The binder covers a patch of the target built mostly from beta strands. Two tryptophans and several aliphatic side chains offer greasy surface, while serines, glutamates and a glutamine offer hydrogen bonds. The target is a CBM2 domain-containing protein from Roseomonas, and the binder is a nanobody.

Target sequence: MSLHVQFRVVSTWSQGFQAEILVTNGGQAPMLRWTLCLTPDWQILEIWNARHDGQATQGQALRLHPERPEPLHPGQSSTIGLIASGSPLIPRIRSCWDDGSPPLLQPSPGCQG

Starting nanobody: EVQLVESGGGLVQPGRSLTLSCAASGFTVSRDHLGWYRQAPGKQRELVAAILFRATIYADSVKGRFTISRDNAKNSIYLQMNSLRPEDTALYYCAKVKDRGGSFLNLESIDYWGQGTQVTVSS

Here is the predicted structure of the unmutated complex.
Amino acid sequence: MSLHVQFRVVSTWSQGFQAEILVTNGGQAPMLRWTLCLTPDWQILEIWNARHDGQATQGQALRLHPERPEPLHPGQSSTIGLIASGSPLIPRIRSCWDDGSPPLLQPSPGCQG
Amino acid sequence: EVQLVESGGGLVQPGRSLTLSCAASGFTVSRDHLGWYRQAPGKQRELVAAILFRATIYADSVKGRFTISRDNAKNSIYLQMNSLRPEDTALYYCAKVKDRGGSFLNLESIDYWGQGTQVTVSS
């Protein structure tokens, strides 16, 4: 059971870039919730197809969540879009997910390295 | 049926201003990425300005002179063009970027184009 995450630069111009973050369920069970954690080296101007918590400010930790509470089924992808100013340095992205198993005795952390 | 109708083009002297309008129908301008593009004779169509959900983006050649804006009540976008130069002479198009996954810089990502309005800057 694994969540695959790809960061792709779609377009660049002198002041910034557009990128996509592709989130794919490479596992065998639906993923009910997923969270991405990143600390971008660039200033985010817009994000779509995801909800975020944290400030979308350069150098600050940012968590991205599914925009809608729909499961991500095996083989499905969700695409997060963003516009940022600065150079399109590929960020380190950490992920976690919930495959529909009943909660265990401990709360799961949002993001794990 | 989606339509984009540009207006406001014309012949102006260098240094003057024009405002282009683009009236949209068949979709809501606040829910899409839109842009103004231009094509001079013998050149490829190029971005002038894009208006996203909240951000605006400008080509380097027009930054500081042109302003893109949106009026949700009139379902329209505008391009205020100040300090016009002869090199701004072109056919100007309003465009709607594909829902989700499109890029305003990729002309193949454009769902719909207007018919264009001519801007000519000449003495």

Numbering runs sequentially along each chain, without an antibody scheme. Every structure here, and every gain or loss in binding, is computed rather than measured. Each round edits the best design so far and is judged against it.

Problem: Gly102, in the binder's CDR3 loop, hydrogen-bonds through its backbone to target Gln18. Does G102L strengthen or weaken the complex?

Solution: It strengthens the modelled complex and is kept. Leu102 only grazes Gln18, but binder Arg100 gains a backbone bond to that residue while losing its hydrogen bond to target Asn49 and salt bridge to Glu67. Replacing flexible glycine may settle the loop differently.

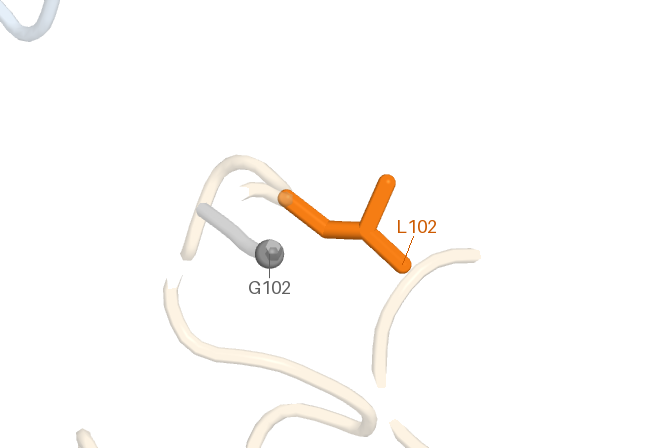
G102L, with the old side chain gray and the new one orange; target residues, blue elsewhere, are too distant to draw. Throughout, dashed lines are the polar contacts of just the one model drawn; only those that persist from model to model count as bonds in the text.

Problem: Binder Ile57, in CDR2, rests against target Trp13. True or false: I57L would boost affinity.

Solution: False; predicted affinity goes down, so Ile57 stays. Leucine still meets Trp13, and the contacts do not explain the loss.

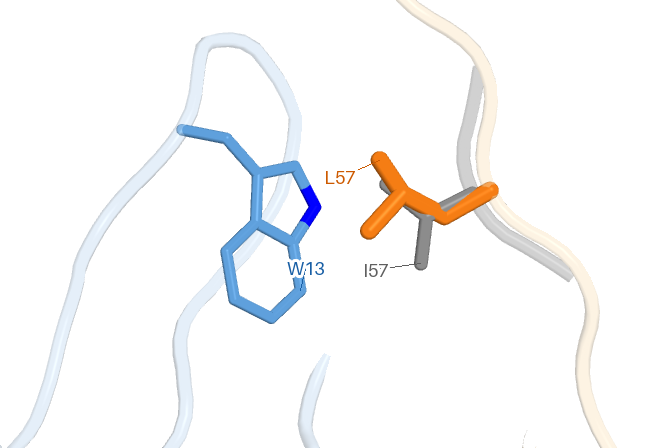
I57L beside target Trp13.

Problem: Binder Phe53, in CDR2, lies against target Glu46 and makes a backbone hydrogen bond to it. What is the impact of F53G on binding strength?

Solution: Computed strength increases, and Gly53 is carried forward. It hardly reaches Glu46, but binder His33 now meets target Ile83, and binder Leu52 replaces Leu105 against target Trp13. Binder Lys63 also takes over from Asp60 in bonding to target Ser14. Removing the ring may let its neighbors seat better.

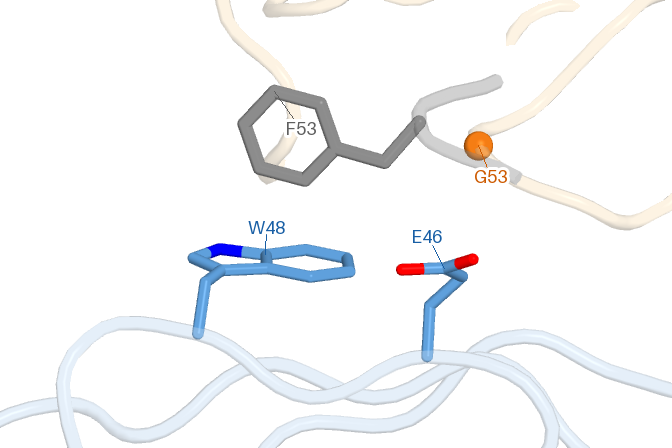
F53G with target Glu46 and Trp48.

Problem: Binder Ser103, in CDR3, brushes target Val10 and Ser11. In which direction does S103I move binding?

Solution: Sharply downward in the prediction, so serine stays. The variant cannot be placed reliably on the target, perhaps because a branched, greasy side chain has no room here.

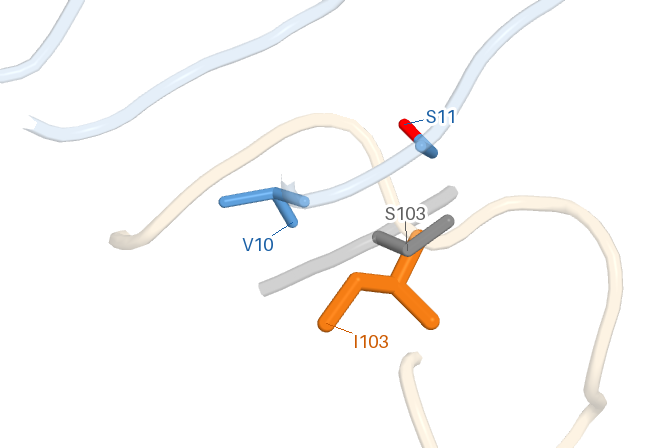
S103I laid onto the earlier design's pose, with target Val10 and Ser11.

Problem: Binder His33, in CDR1, sits against target Trp48 and Ile83, while binder Gly53 skims target Glu46. Would H33D plus G53H disrupt binding?

Solution: Yes, predicted binding is badly disrupted, and both are dropped. No dependable bound structure emerges. Aspartate may put negative charge too near Glu46, and histidine restores bulk at 53, but their effects cannot be separated.

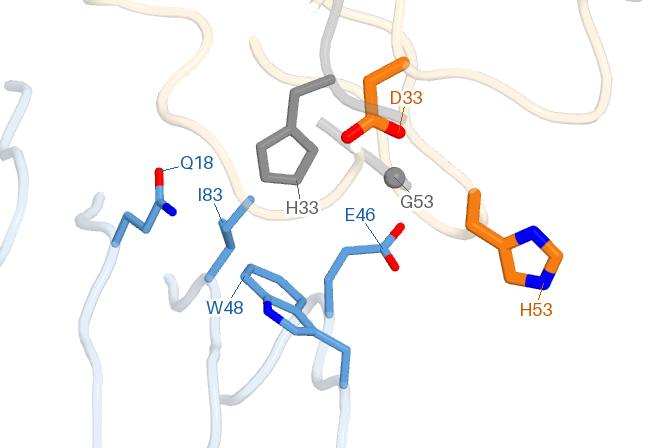
H33D and G53H with target Gln18, Glu46, Trp48 and Ile83.

Problem: H33Y replaces the binder histidine on target Trp48 and Ile83, and S103Y replaces the serine near target Val10 and Ser11. Does the pair at least match the best design so far?

Solution: No, it is predicted to fall far short and is set aside. Its placement is uncertain. Either tyrosine, or both, could be crowding the interface.

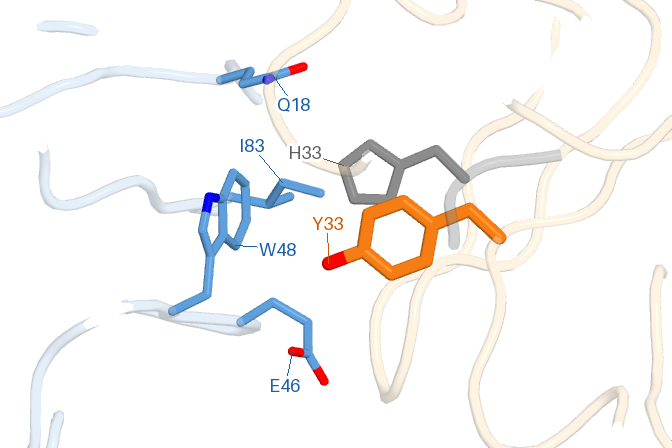
H33Y with target Gln18, Glu46, Trp48 and Ile83.

Problem: S103K puts a long, charged side chain where the binder's serine lightly touches target Val10 and Ser11. Does it strengthen or weaken the complex?

Solution: It greatly weakens the computed complex and is discarded. There are no trustworthy contacts to read, though neither of those target neighbors offers lysine an opposite charge.

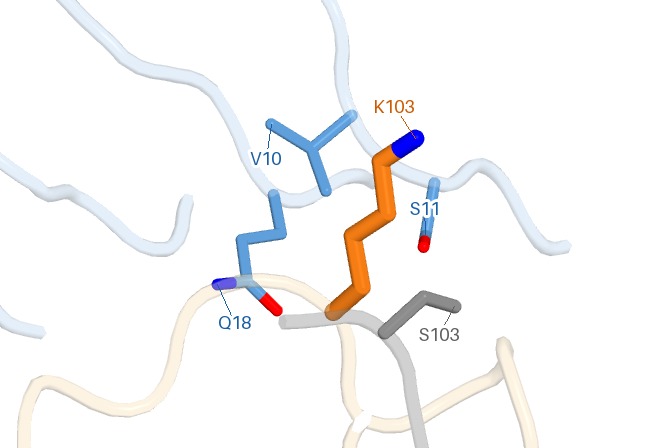
S103K with target Val10, Ser11 and Gln18.

Problem: Binder Phe104, in CDR3, leans on target Trp13. True or false: F104W would raise affinity.

Solution: False; expected affinity falls, and Phe104 remains. The tryptophan finds no stable contact. Binder Ala55 reaches target Ile83, but the binder's His33 and Leu52 come away from Ile83 and Trp13, respectively. The larger ring probably fits poorly and shifts the nanobody.

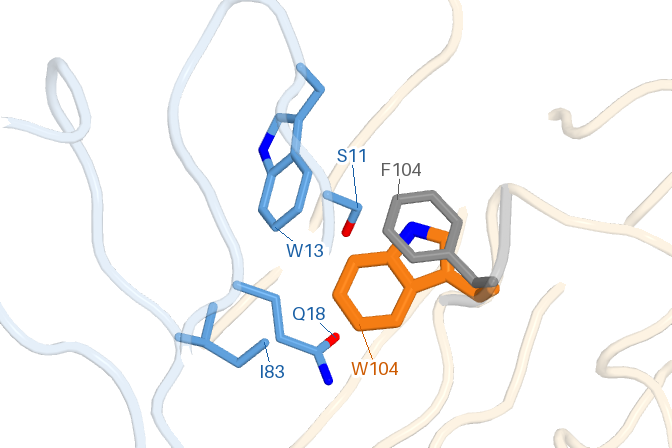
F104W with target Ser11, Trp13, Gln18 and Ile83.

Problem: S103H swaps the binder's small hydroxyl, at the edge of target Val10 and Ser11, for a polar ring. How does binding strength respond?

Solution: Predicted strength decreases steeply, so the substitution is rejected. No clear binding arrangement appears. Histidine can form hydrogen bonds, which suggests that this ability alone cannot stand in for serine.

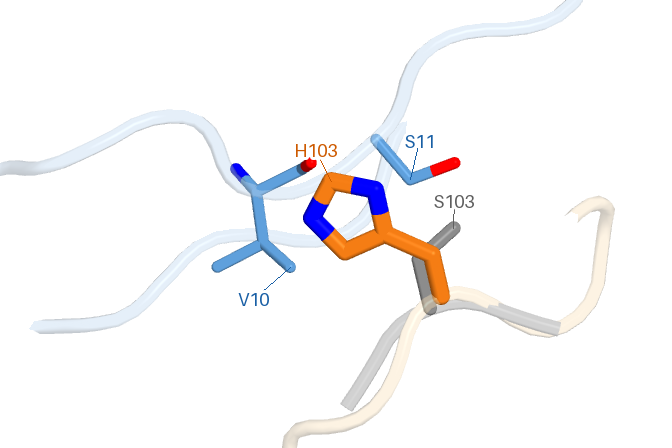
S103H beside target Val10 and Ser11.

Problem: S103Q gives the binder a flexible, neutral amide in place of the serine skirting target Val10 and Ser11. Which way does binding go?

Solution: Far downward in the calculation, and serine is retained. The bound position is again unresolved. With greasy, charged and polar replacements all faring badly, size is the likeliest common cause.

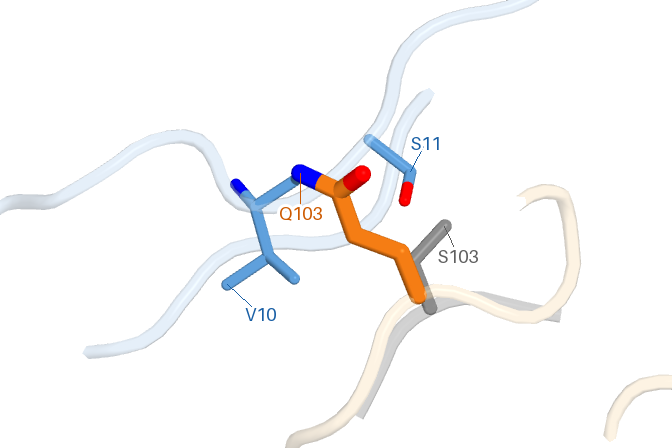
S103Q beside target Val10 and Ser11.

Problem: Binder Arg100, in CDR3, lies on target Trp48 and bonds through its backbone to target Gln18. Would R100L disrupt binding?

Solution: Yes, modelled binding suffers, so Arg100 stays. Leucine preserves both contacts, yet binder His33 loses target Ile83 and binder Leu52 loses target Trp13. The cost may come from looser packing elsewhere.

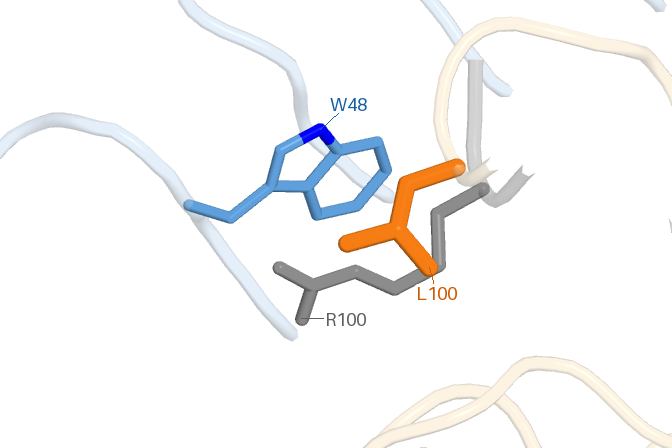
R100L beside target Trp48.

Problem: Binder Gly101, in CDR3, makes only glancing contact with target Val10, Gln18, Glu20 and Trp48. Is G101P at least as good as the best design so far?

Solution: No, its predicted binding falls far short, and it is dropped. No credible complex forms in the model. Proline restricts the backbone and lacks an amide hydrogen, either of which could upset this loop.

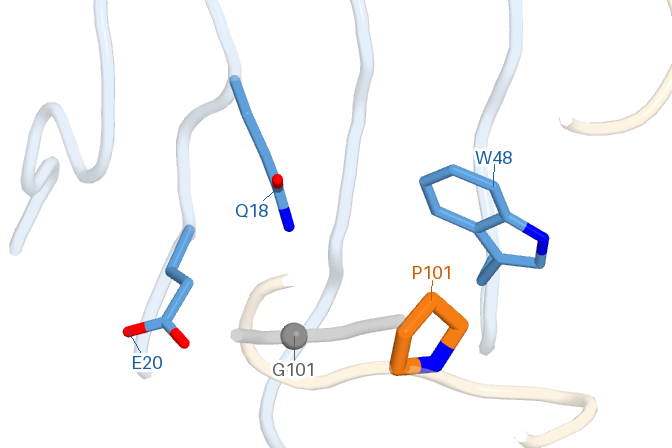
G101P with target Gln18, Glu20 and Trp48.

Problem: Binder Ile57 contacts target Trp13, while binder Leu105, in CDR3, scarcely reaches target Ser11 and Thr12. Do I57F and L105Q together strengthen or weaken the complex?

Solution: They strengthen the predicted complex, and both are kept. Phe57 lies against Trp13, Gln105 hydrogen-bonds to the backbone of Thr12, and binder Leu102 gains a backbone bond to target Gln18. Aromatic packing and the added polar bonds could each help, so neither substitution gets sole credit.

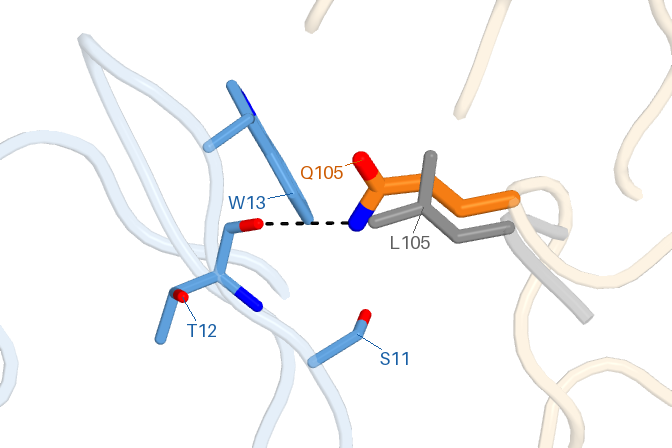
L105Q with target Ser11, Thr12 and Trp13.

Problem: Binder Arg100 now forms a salt bridge with target Glu46, alongside its contacts with Gln18 and Trp48. True or false: R100W would boost affinity.

Solution: False; computed affinity drops heavily, and arginine stays. Tryptophan holds Gln18 and Trp48 and adds target Thr79, Ile80 and Gly81. However, its predecessor's salt bridge passes to binder Arg31, binder His33 loses Glu46 and Ile83, and binder Arg54 loses its bond to target Ile44. The extra local packing apparently cannot repay that rearrangement.

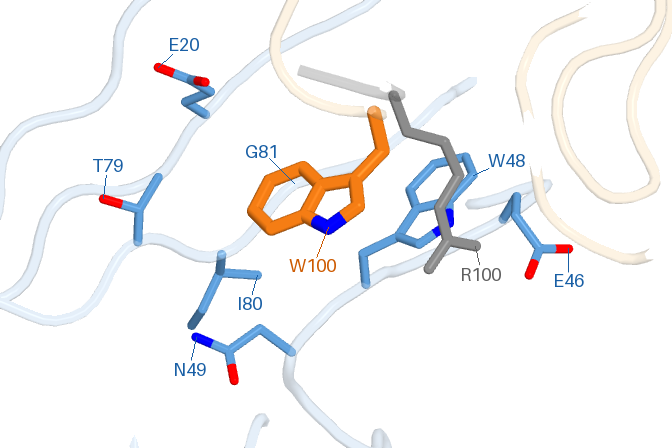
R100W with target Glu46, Trp48, Thr79, Ile80 and Gly81.

Problem: Binder Ser103 now hydrogen-bonds to target Ser11, and binder Gln105 to the backbone of target Thr12. What do S103N and Q105V do to binding strength?

Solution: Predicted strength decreases greatly, and neither is kept. The structure is too uncertain to interpret. Valine cannot make glutamine's side-chain bond, and asparagine may be too large at 103, but the blame cannot be divided.

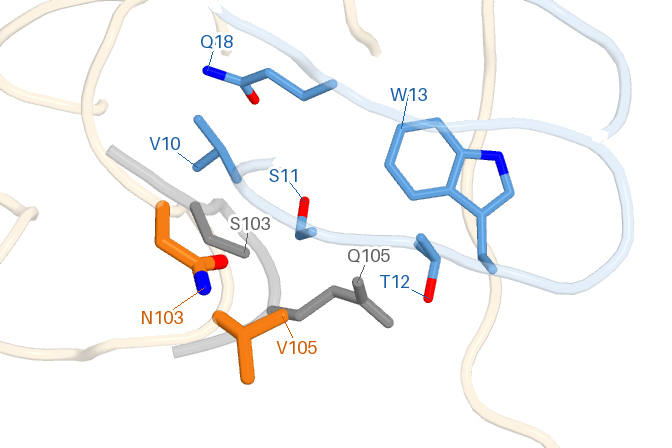
S103N and Q105V with target Val10, Ser11, Thr12, Trp13 and Gln18.

Problem: G101F adds an aromatic ring where the binder's glycine just skims target Val10, Gln18, Glu20 and Trp48. In which direction does binding change?

Solution: Upward: modelled binding improves, and Phe101 is kept. Its backbone bonds to Gln18, and it nestles against target Glu20, Trp48, Thr79 and Gly81. The ring likely fills space that glycine left empty. It reaches some of the same surface as Trp100 did, while letting binder Arg100 keep its salt bridge.

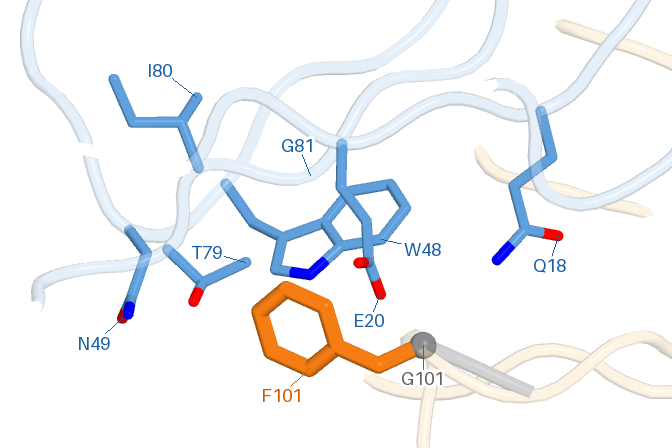
G101F with target Gln18, Glu20, Trp48, Thr79 and Gly81.

The best design overall carries F53G, I57F, G101F, G102L and L105Q. It is predicted to bind far better than the starting nanobody, and its interface is modelled with confidence.

Final nanobody: EVQLVESGGGLVQPGRSLTLSCAASGFTVSRDHLGWYRQAPGKQRELVAAILGRATFYADSVKGRFTISRDNAKNSIYLQMNSLRPEDTALYYCAKVKDRFLSFQNLESIDYWGQGTQVTVSS

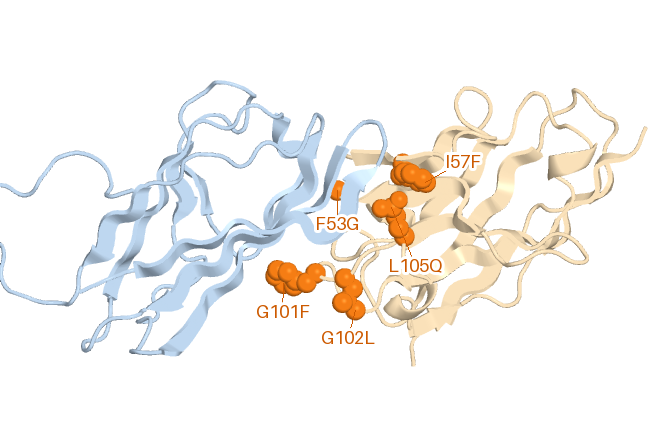
The whole final complex, with the target pale blue, the binder pale orange and side chains that differ from the start as orange spheres.

The predictions favor a binder that covers both target tryptophans. Binder Leu52, Phe57 and Phe104 supply hydrophobic side chains around Trp13, while His33, Arg100 and the aromatic Phe101 gather on Trp48. His33 and Arg100 also give target Glu46 a hydrogen bond and a positive partner.

Polar contacts complete the fit. The binder's backbone at 100 to 102 bonds to target Gln18, with leucine preferred over glycine at 102. A small serine at 103 bonds to target Ser11, and an amide at 105 to target Thr12. Binder Arg54 holds the target backbone at Ile44 and Leu45, and binder Lys63 reaches target Ser14.

On the binder, the predictions argue against side chains larger than serine at 103, phenylalanine at 53, leucine at 57, proline at 101, tryptophan at 104, and hydrophobic replacements for Arg100. Keeping His33 also looks prudent, although it is only ever changed in pairs. Added bulk seems to pay where there is room for it and the neighboring contacts survive.